Substitutions in a nanobody against a Flavobacteriales isomerase

The target is 2-hydroxyhepta-2,4-diene-1,7-dioate isomerase from Flavobacteriales, possibly one domain of it: MEADDHLCEGPIFFLKPDSSILLKGRPFFIPEFSDSIFHNVGLLVKINRIGKYISKEFAHKYYDEIGLGVDFTATDVLDKLRRDYLPWEKSKCFDGSMVIGKFIDKKNLINDFSLLKNGLEVQRGNINDMIFSINDIISHVSKFMTMKIGDIIFTGTPFGSSIVKPNDLLVGRLEGEQMFEIKIK
The binder is a nanobody of 122 residues, and its starting sequence is: QVQLVETGGGLVQAGGSLRLSCAASGNISSFLRMGWYRQAPGKQRELVAAIYNDGYTTYADSVQGRFTISRDNAKNAVYLQMNSLTPEDTAVYFCNALRQAGRYGSDYGFYWGQGTQVTVSS

Here is the predicted structure of the unmutated complex.
Amino acid sequence: MEADDHLCEGPIFFLKPDSSILLKGRPFFIPEFSDSIFHNVGLLVKINRIGKYISKEFAHKYYDEIGLGVDFTATDVLDKLRRDYLPWEKSKCFDGSMVIGKFIDKKNLINDFSLLKNGLEVQRGNINDMIFSINDIISHVSKFMTMKIGDIIFTGTPFGSSIVKPNDLLVGRLEGEQMFEIKIK
Amino acid sequence: QVQLVETGGGLVQAGGSLRLSCAASGNISSFLRMGWYRQAPGKQRELVAAIYNDGYTTYADSVQGRFTISRDNAKNAVYLQMNSLTPEDTAVYFCNALRQAGRYGSDYGFYWGQGTQVTVSS
């Protein structure tokens, strides 16, 4: 699940199917239907308790781990879908469009996260810069859908989204630790 | 709100050249991608050329080697140099820009100009 932090409204979210998950150890293959795939690094939250209508005050009880992942978006496809007033799934939910990296205990989260592309930092974020906190997101989503054990929430991405090209190497870091490494093909 | 205005279209004989300009009302250094699309009568809009924030460029196969996209951040403009034009290049040409939406989100803003007509006579 992915949250959008547009300033005028609460979190906007939609579901990614399990088939979107890039299998561990596999490269990301740029799909033939897009010439414009962009990376979006972000924090992941793994839900470890069942619940709905979760208050912000109790949301912290629903996760113990924070991870790092990447959403891949076909921006050319997205542009067309929006112009035609169509649903976004084709642009965000295709095979391999969600990288799920390693998780750490949430108590150890004290620093920034970042994405390096070919050794160059292209995105950097901090949990304190989120417009909607993790607890806000859990509370909001749980009004519409039951949280289930194993659900993963992708919490959005900082500035610096850019195109991926064949042979790019993406490395994600959280707490100075490498959380994933993905080769683009 | 970003506004994109195309200029430089017109009528040209086959084999000729035109240079399209796209002036933006916002700072183009903040765009992740700017590009040119075209739409011929009865056809779908297609990508012609794009330039990305890192300087990477892409071209449709049909224009590769004949068209060159460039940007000038100081003039806040993107250009399309079109050489060796053929009647098949006749279309309305649109400037397009892509910006990351919001400060912390995975959404995008897309901006389009009104278009400029290019007509290549045989």

Where does the nanobody sit? Residues are numbered sequentially along each chain. The modelled site on the target combines a greasy patch around Phe38, Thr75 and Leu78, a loop running from Thr155 to Ile163, and charged residues that include Arg82, Arg83 and Lys165. Most of the binder's contacts come from CDR3. There, Tyr108 lies against Phe38, Thr73 and Thr75, Phe110 covers Thr75, Leu78 and Asp79, Tyr104 meets the loop near Pro158, and Asp107 forms a salt bridge with Arg82. In CDR2, Asp54 pairs with Lys165, while Tyr52 and Tyr56 rest against Ile163. Structures and binding outcomes alike are computed here; they are plausible, but nothing has been measured.

What happens when Gly109, near the end of CDR3, becomes methionine (G109M)?

Result: The mutant is a better predicted binder than the starting design, so Met109 is carried forward. The contacts don't explain the gain: neither glycine nor methionine keeps a steady contact with the target. Methionine is larger and greasier, but how that helps is unclear.

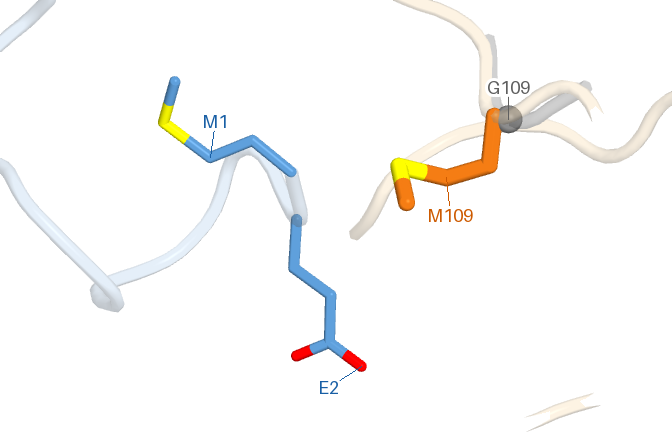
Close-up of G109M, with the old side chain gray, the new one orange, and the target's Met1 and Glu2 blue. These views use one predicted model apiece and draw its polar contacts as dashes; the text goes by what most predictions agree on, which may be fewer bonds.

What if Asp54, in CDR2, becomes tyrosine (D54Y)?

Result: Predicted affinity falls sharply, and aspartate stays. In the working design, Asp54 forms a salt bridge with the target's Lys165. Tyrosine has no negative charge to offer that lysine, which probably accounts for much of the loss. The model finds no dependable placement for the mutant, so its new contacts can't be read.

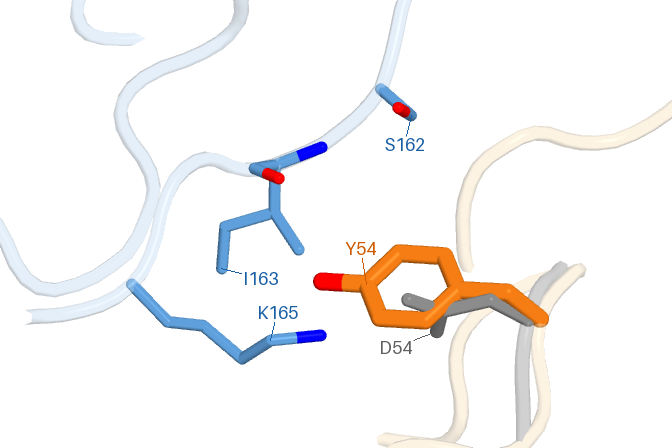
Close-up of D54Y, laid onto the earlier design's pose, with the target's Ser162, Ile163 and Lys165.

Can Thr58, also in CDR2, be exchanged for lysine (T58K)?

Result: Predicted binding is essentially unchanged, so threonine stays. Thr58 has no steady contact with the target, whereas Lys58 lies against Asp35 and hydrogen-bonds to its backbone. A positive chain suits a negative neighbour, yet the added contact brings no clear predicted benefit.

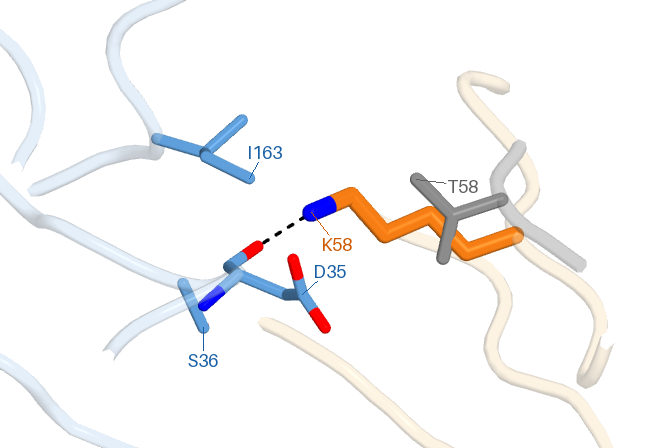
Close-up of T58K, with the target's Asp35, Ser36 and Ile163.

How does the design respond when Ala101, in CDR3, becomes proline (A101P)?

Result: The mutant performs about as well in silico as the working design, which is kept. Ala101 makes no steady contact, and Pro101 only grazes the target's Phe159. Around it, Leu32 and Gln100 gain contacts with Phe159 and Ser161, while Arg103, Tyr104 and Ser106 each lose one. These gains and losses may roughly offset each other.

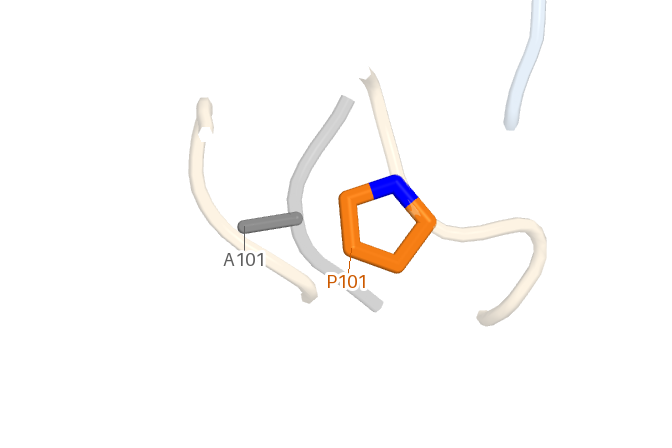
Close-up of A101P, with the old binder laid onto the new pose and no target residue near enough to be drawn.

What does histidine do in place of Phe110, in CDR3 (F110H)?

Result: The mutant is a far poorer predicted binder, and phenylalanine stays. Phe110 covers Thr75, Leu78 and Asp79 on the target. Histidine is also aromatic but smaller and more polar, so it is probably a weaker partner for a greasy residue such as Leu78. No trustworthy pose emerges for the mutant, so this rests on the contacts of the old side chain.

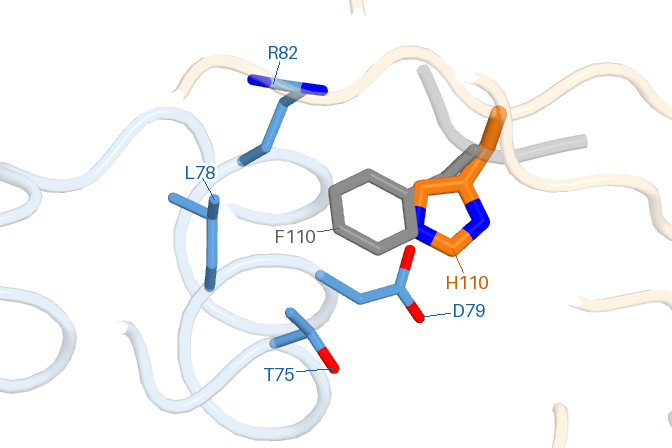
Close-up of F110H, with the target's Thr75, Leu78, Asp79 and Arg82.

Does it matter whether position 103, in CDR3, holds arginine or lysine (R103K)?

Result: Predicted affinity holds level, and arginine stays. Both side chains lie against the target's Phe159, and both are long and positively charged, which fits the lack of change. Elsewhere, Tyr108 gains a contact with Leu78, with no visible effect on the ranking.

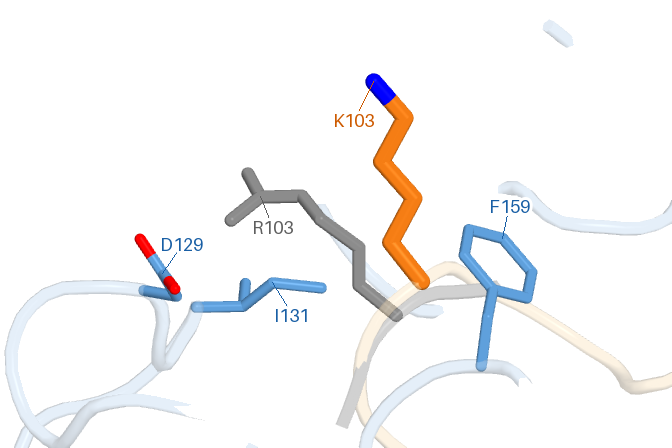
Close-up of R103K, with the target's Asp129, Ile131 and Phe159.

And if Arg103 becomes tryptophan instead (R103W)?

Result: Again the prediction shows no real difference, so arginine remains. Trp103 leaves Phe159 and reaches Phe113, Gly125, Met130, Thr157 and Pro158. Meanwhile Tyr104 loses its contacts with Asp129 and Met130 and its hydrogen bond to the backbone of Asn126, although it picks up Ile12. The large aromatic ring seems to take over ground that Tyr104 had covered, so little is gained overall.

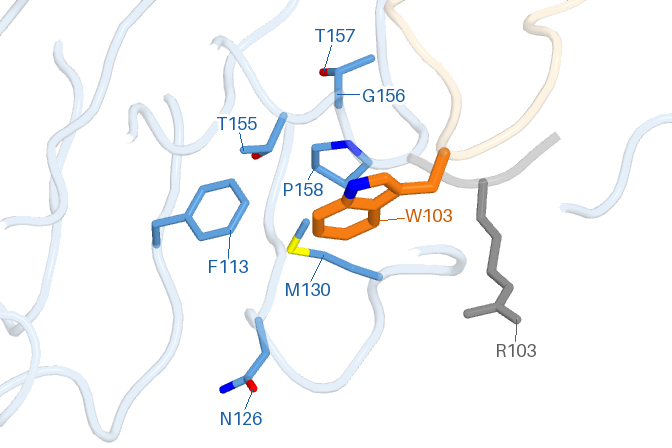
Close-up of R103W, with target residues including Phe113, Asn126, Met130, Thr157 and Pro158.

What follows when Tyr56, in CDR2, becomes arginine (Y56R)?

Result: Predicted binding is much weaker, and tyrosine stays. Tyr56 rests against Ile163 and Lys165 on the target. Arg56 still touches Lys165 and hydrogen-bonds to the backbone of Ile163, but it brings a positive charge close to Lys117 and Lys165. The salt bridge between Asp54 and Lys165 also disappears. Repulsion between like charges is the likely problem.

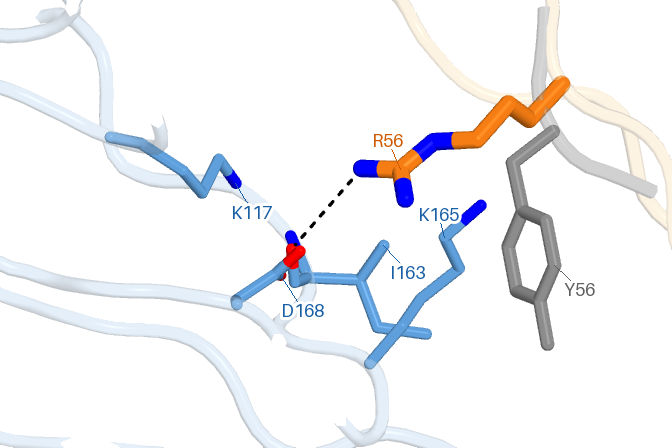
Close-up of Y56R, with the target's Lys117, Ile163, Lys165 and Asp168.

What does serine do in place of Gly105, in the middle of CDR3 (G105S)?

Result: The mutant outperforms the working design in silico, so Ser105 joins Met109 in the design carried forward. Gly105 only grazes the target's Thr157, while Ser105 shares a backbone-to-backbone hydrogen bond with it. Gln100 also gains a contact with Ser161. The new bond doesn't involve the serine side chain, so the contacts explain the gain only in part.

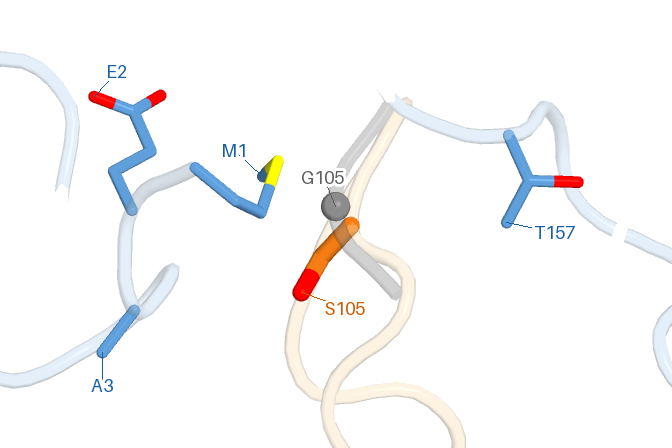
Close-up of G105S, with the target's Met1, Glu2, Ala3 and Thr157.

Next door, can Tyr104 give way to asparagine (Y104N)?

Result: The mutant is predicted to bind about as well, and tyrosine stays. Tyr104 touches Asp129, Met130, Thr157 and Pro158 and hydrogen-bonds to the backbones of Asn126 and Thr157. Asn104 keeps only Met130 from that set, adding Ile131 and a hydrogen bond to its backbone. Many contacts go, yet the prediction hardly moves, and the contacts don't show why.

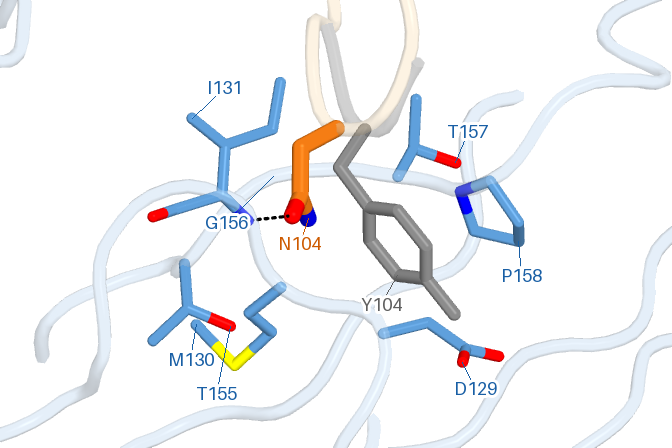
Close-up of Y104N, with target residues including Asp129, Met130, Ile131, Thr157 and Pro158.

What changes when Arg33, in CDR1, becomes threonine (R33T)?

Result: Very little changes in the prediction, and arginine stays. In the working design, Arg33 only brushes Ser36 and Phe38 on the target, and Thr33 still brushes Phe38. Tyr104 shifts its contacts, losing two hydrogen bonds and gaining Ile131 and Gly156. A side chain with so light a hold probably has little to lose.

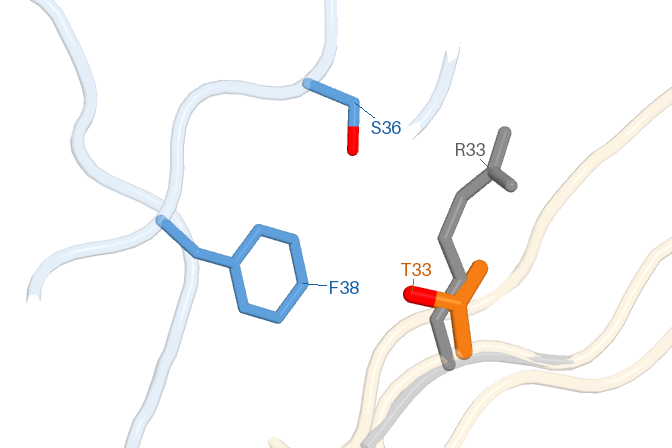
Close-up of R33T, with the target's Ser36 and Phe38.

How does arginine fare at position 108, in CDR3, in place of tyrosine (Y108R)?

Result: Predicted affinity drops by a wide margin, so Tyr108 stays. It lies against Phe38, Thr73, Thr75 and Leu78, and its side chain hydrogen-bonds to Asn40 and Ser161. Its backbone also bonds to Arg82. Arginine is long but charged and not aromatic, probably a poor replacement on this largely uncharged surface. The mutant has no reliable modelled pose.

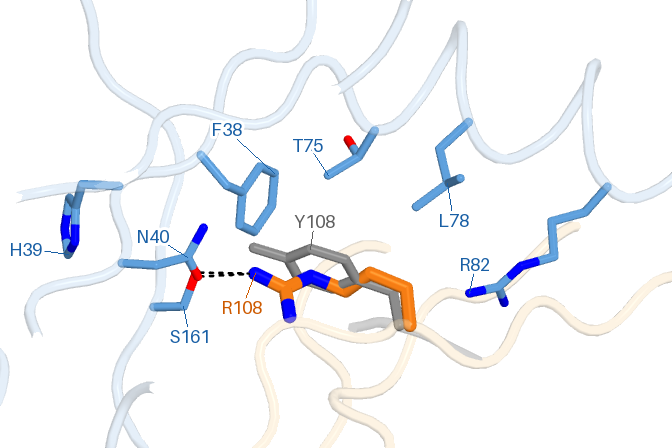
Close-up of Y108R, with target residues including Phe38, Asn40, Thr75, Leu78 and Ser161.

Can tryptophan stand in for Tyr52, in CDR2 (Y52W)?

Result: The mutant underperforms the working design in silico, though without the collapse seen with Y108R, and tyrosine stays. Tyr52 touches both Phe38 and Ile163 on the target, whereas Trp52 keeps only Ile163. Tyr104 also loses its backbone hydrogen bond with Thr157. The bulkier ring apparently fits less well here, even though it is aromatic too.

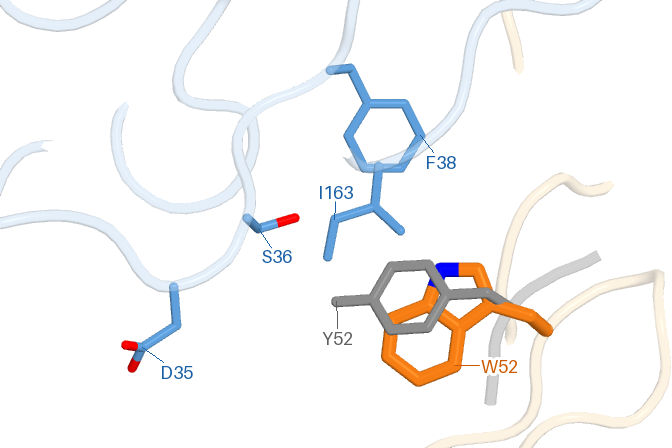
Close-up of Y52W, with the target's Asp35, Ser36, Phe38 and Ile163.

Does a negative charge at position 104 make a difference (Y104E)?

Result: The prediction is nearly the same as for the working design, which still keeps Tyr104. Glu104 touches Met130 and Ile131 and retains the backbone bond with Thr157, but it gives up Asp129, Pro158 and the hydrogen bond to Asn126. Ser105 loses its own bond with Thr157, while Tyr108 gains Ser161. As with asparagine, the lost contacts seem to cost little, for no evident reason.

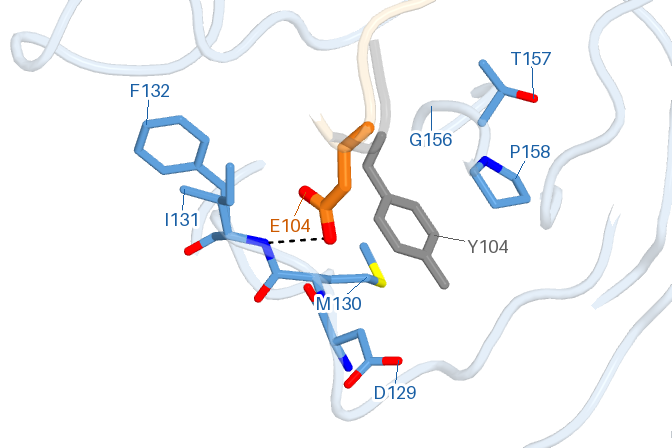
Close-up of Y104E, with target residues including Asp129, Met130, Ile131, Thr157 and Pro158.

What remains if Arg103 is cut back to alanine (R103A)?

Result: Predicted binding stays about level, and arginine is kept. In the present working design, Arg103 hydrogen-bonds to the backbone of Asp129 and lies against Ile131 and Phe159. Ala103 retains only Phe159, and Gln100 loses Ser161. The longer side chain therefore appears to add little to the prediction.

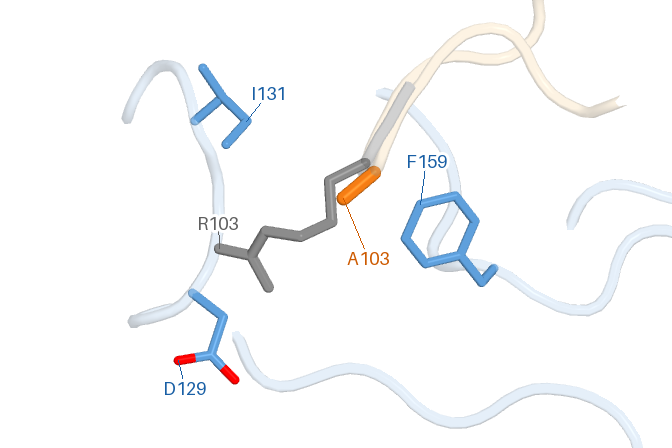
Close-up of R103A, with the target's Asp129, Ile131 and Phe159.

What if Tyr108 becomes serine, small and uncharged (Y108S)?

Result: The mutant is a far poorer predicted binder, and tyrosine stays. Serine keeps a hydroxyl group but has no ring to cover Phe38, Thr73, Thr75 and Leu78. Like arginine, it lacks the aromatic surface that tyrosine offers, which is the likeliest common cause. Here too, the model gives no pose that can be trusted.

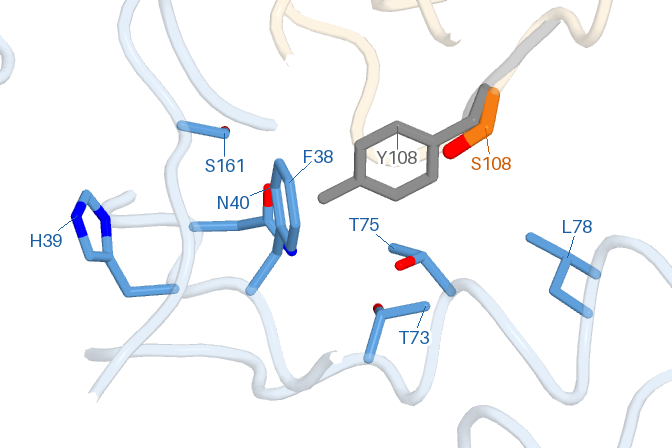
Close-up of Y108S, with target residues including Phe38, Asn40, Thr73, Thr75 and Leu78.

Does R103K behave differently now that Ser105 is in place?

Result: No, the prediction is once more about even, and Arg103 stays. Lys103 still lies against Ile131 and Phe159 but gives up the hydrogen bond to the backbone of Asp129. Since the positive charge and most of the contact remain, a small effect is unsurprising.

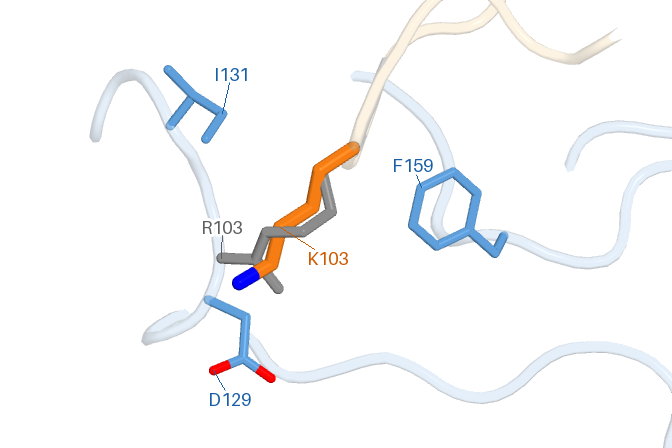
Close-up of R103K in the design carrying Ser105, with the target's Asp129, Ile131 and Phe159.

What does methionine do in place of Leu98, at the start of CDR3 (L98M)?

Result: Predicted binding is stronger, and Met98 is carried forward. Leu98 touches only Phe38 in the working design, while Met98 reaches both Phe38 and Thr75. Gln100 loses its contact with Ser161. Methionine is a longer, flexible greasy side chain, which may help it cover more of this patch.

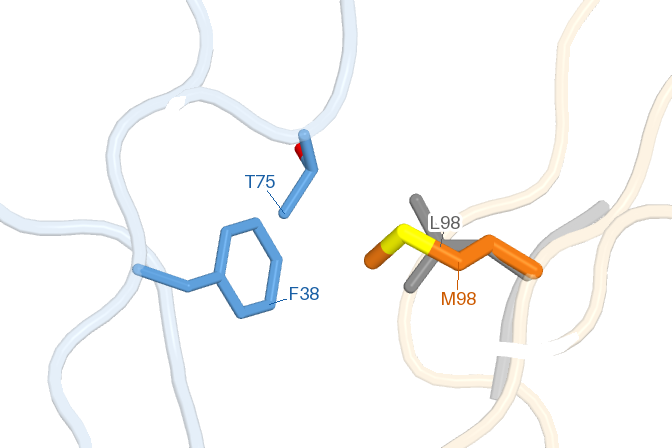
Close-up of L98M, with the target's Phe38 and Thr75.

Which design is the overall best? It is the one carrying G109M, G105S and L98M, and it is a far better predicted binder than the starting design. Its sequence is: QVQLVETGGGLVQAGGSLRLSCAASGNISSFLRMGWYRQAPGKQRELVAAIYNDGYTTYADSVQGRFTISRDNAKNAVYLQMNSLTPEDTAVYFCNAMRQAGRYSSDYMFYWGQGTQVTVSS

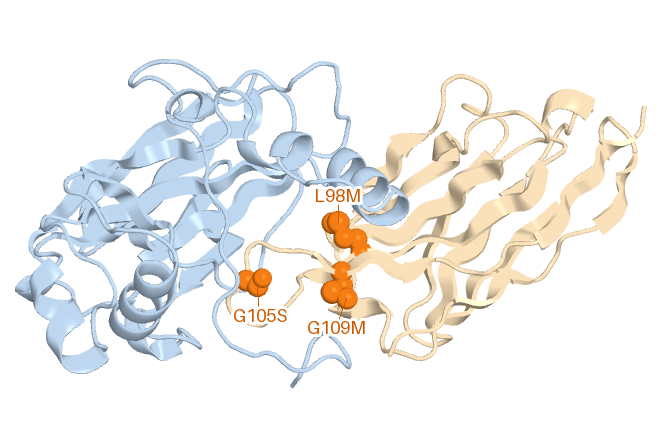
The whole final complex, with the target pale blue, the binder pale orange, and the side chains that differ from the start as orange spheres.

What does this target want from a binder? The predictions favor a large aromatic side chain on the patch formed by Phe38, Thr73, Thr75 and Leu78. Tyrosine at 108 fills that role, and neither arginine nor serine replaces it. Phenylalanine at 110 is preferred to the more polar histidine beside Leu78. At 98, methionine is favored over leucine, alongside Phe38 and Thr75.

Near Lys165, they favor a negative charge at 54 and tyrosine at 56. A positive charge at 56 is best avoided, with Lys117 and Lys165 so close. At 52, tyrosine is preferred to tryptophan, so a bigger ring is not automatically better.

Other positions look forgiving. At 103, lysine, tryptophan and alanine all match arginine, and at 104, asparagine and glutamate match tyrosine despite its many contacts. Single changes at 33, 58 and 101 also leave the prediction level. A long contact list is therefore a poor guide to which residues matter.

Serine at 105 and methionine at 109 are favored too, but their contacts explain those gains only partly or not at all. Asp107, which pairs with Arg82, and Trp112, which lies against Asp79 and Arg83, look important in the model but are never varied, so their value remains an assumption.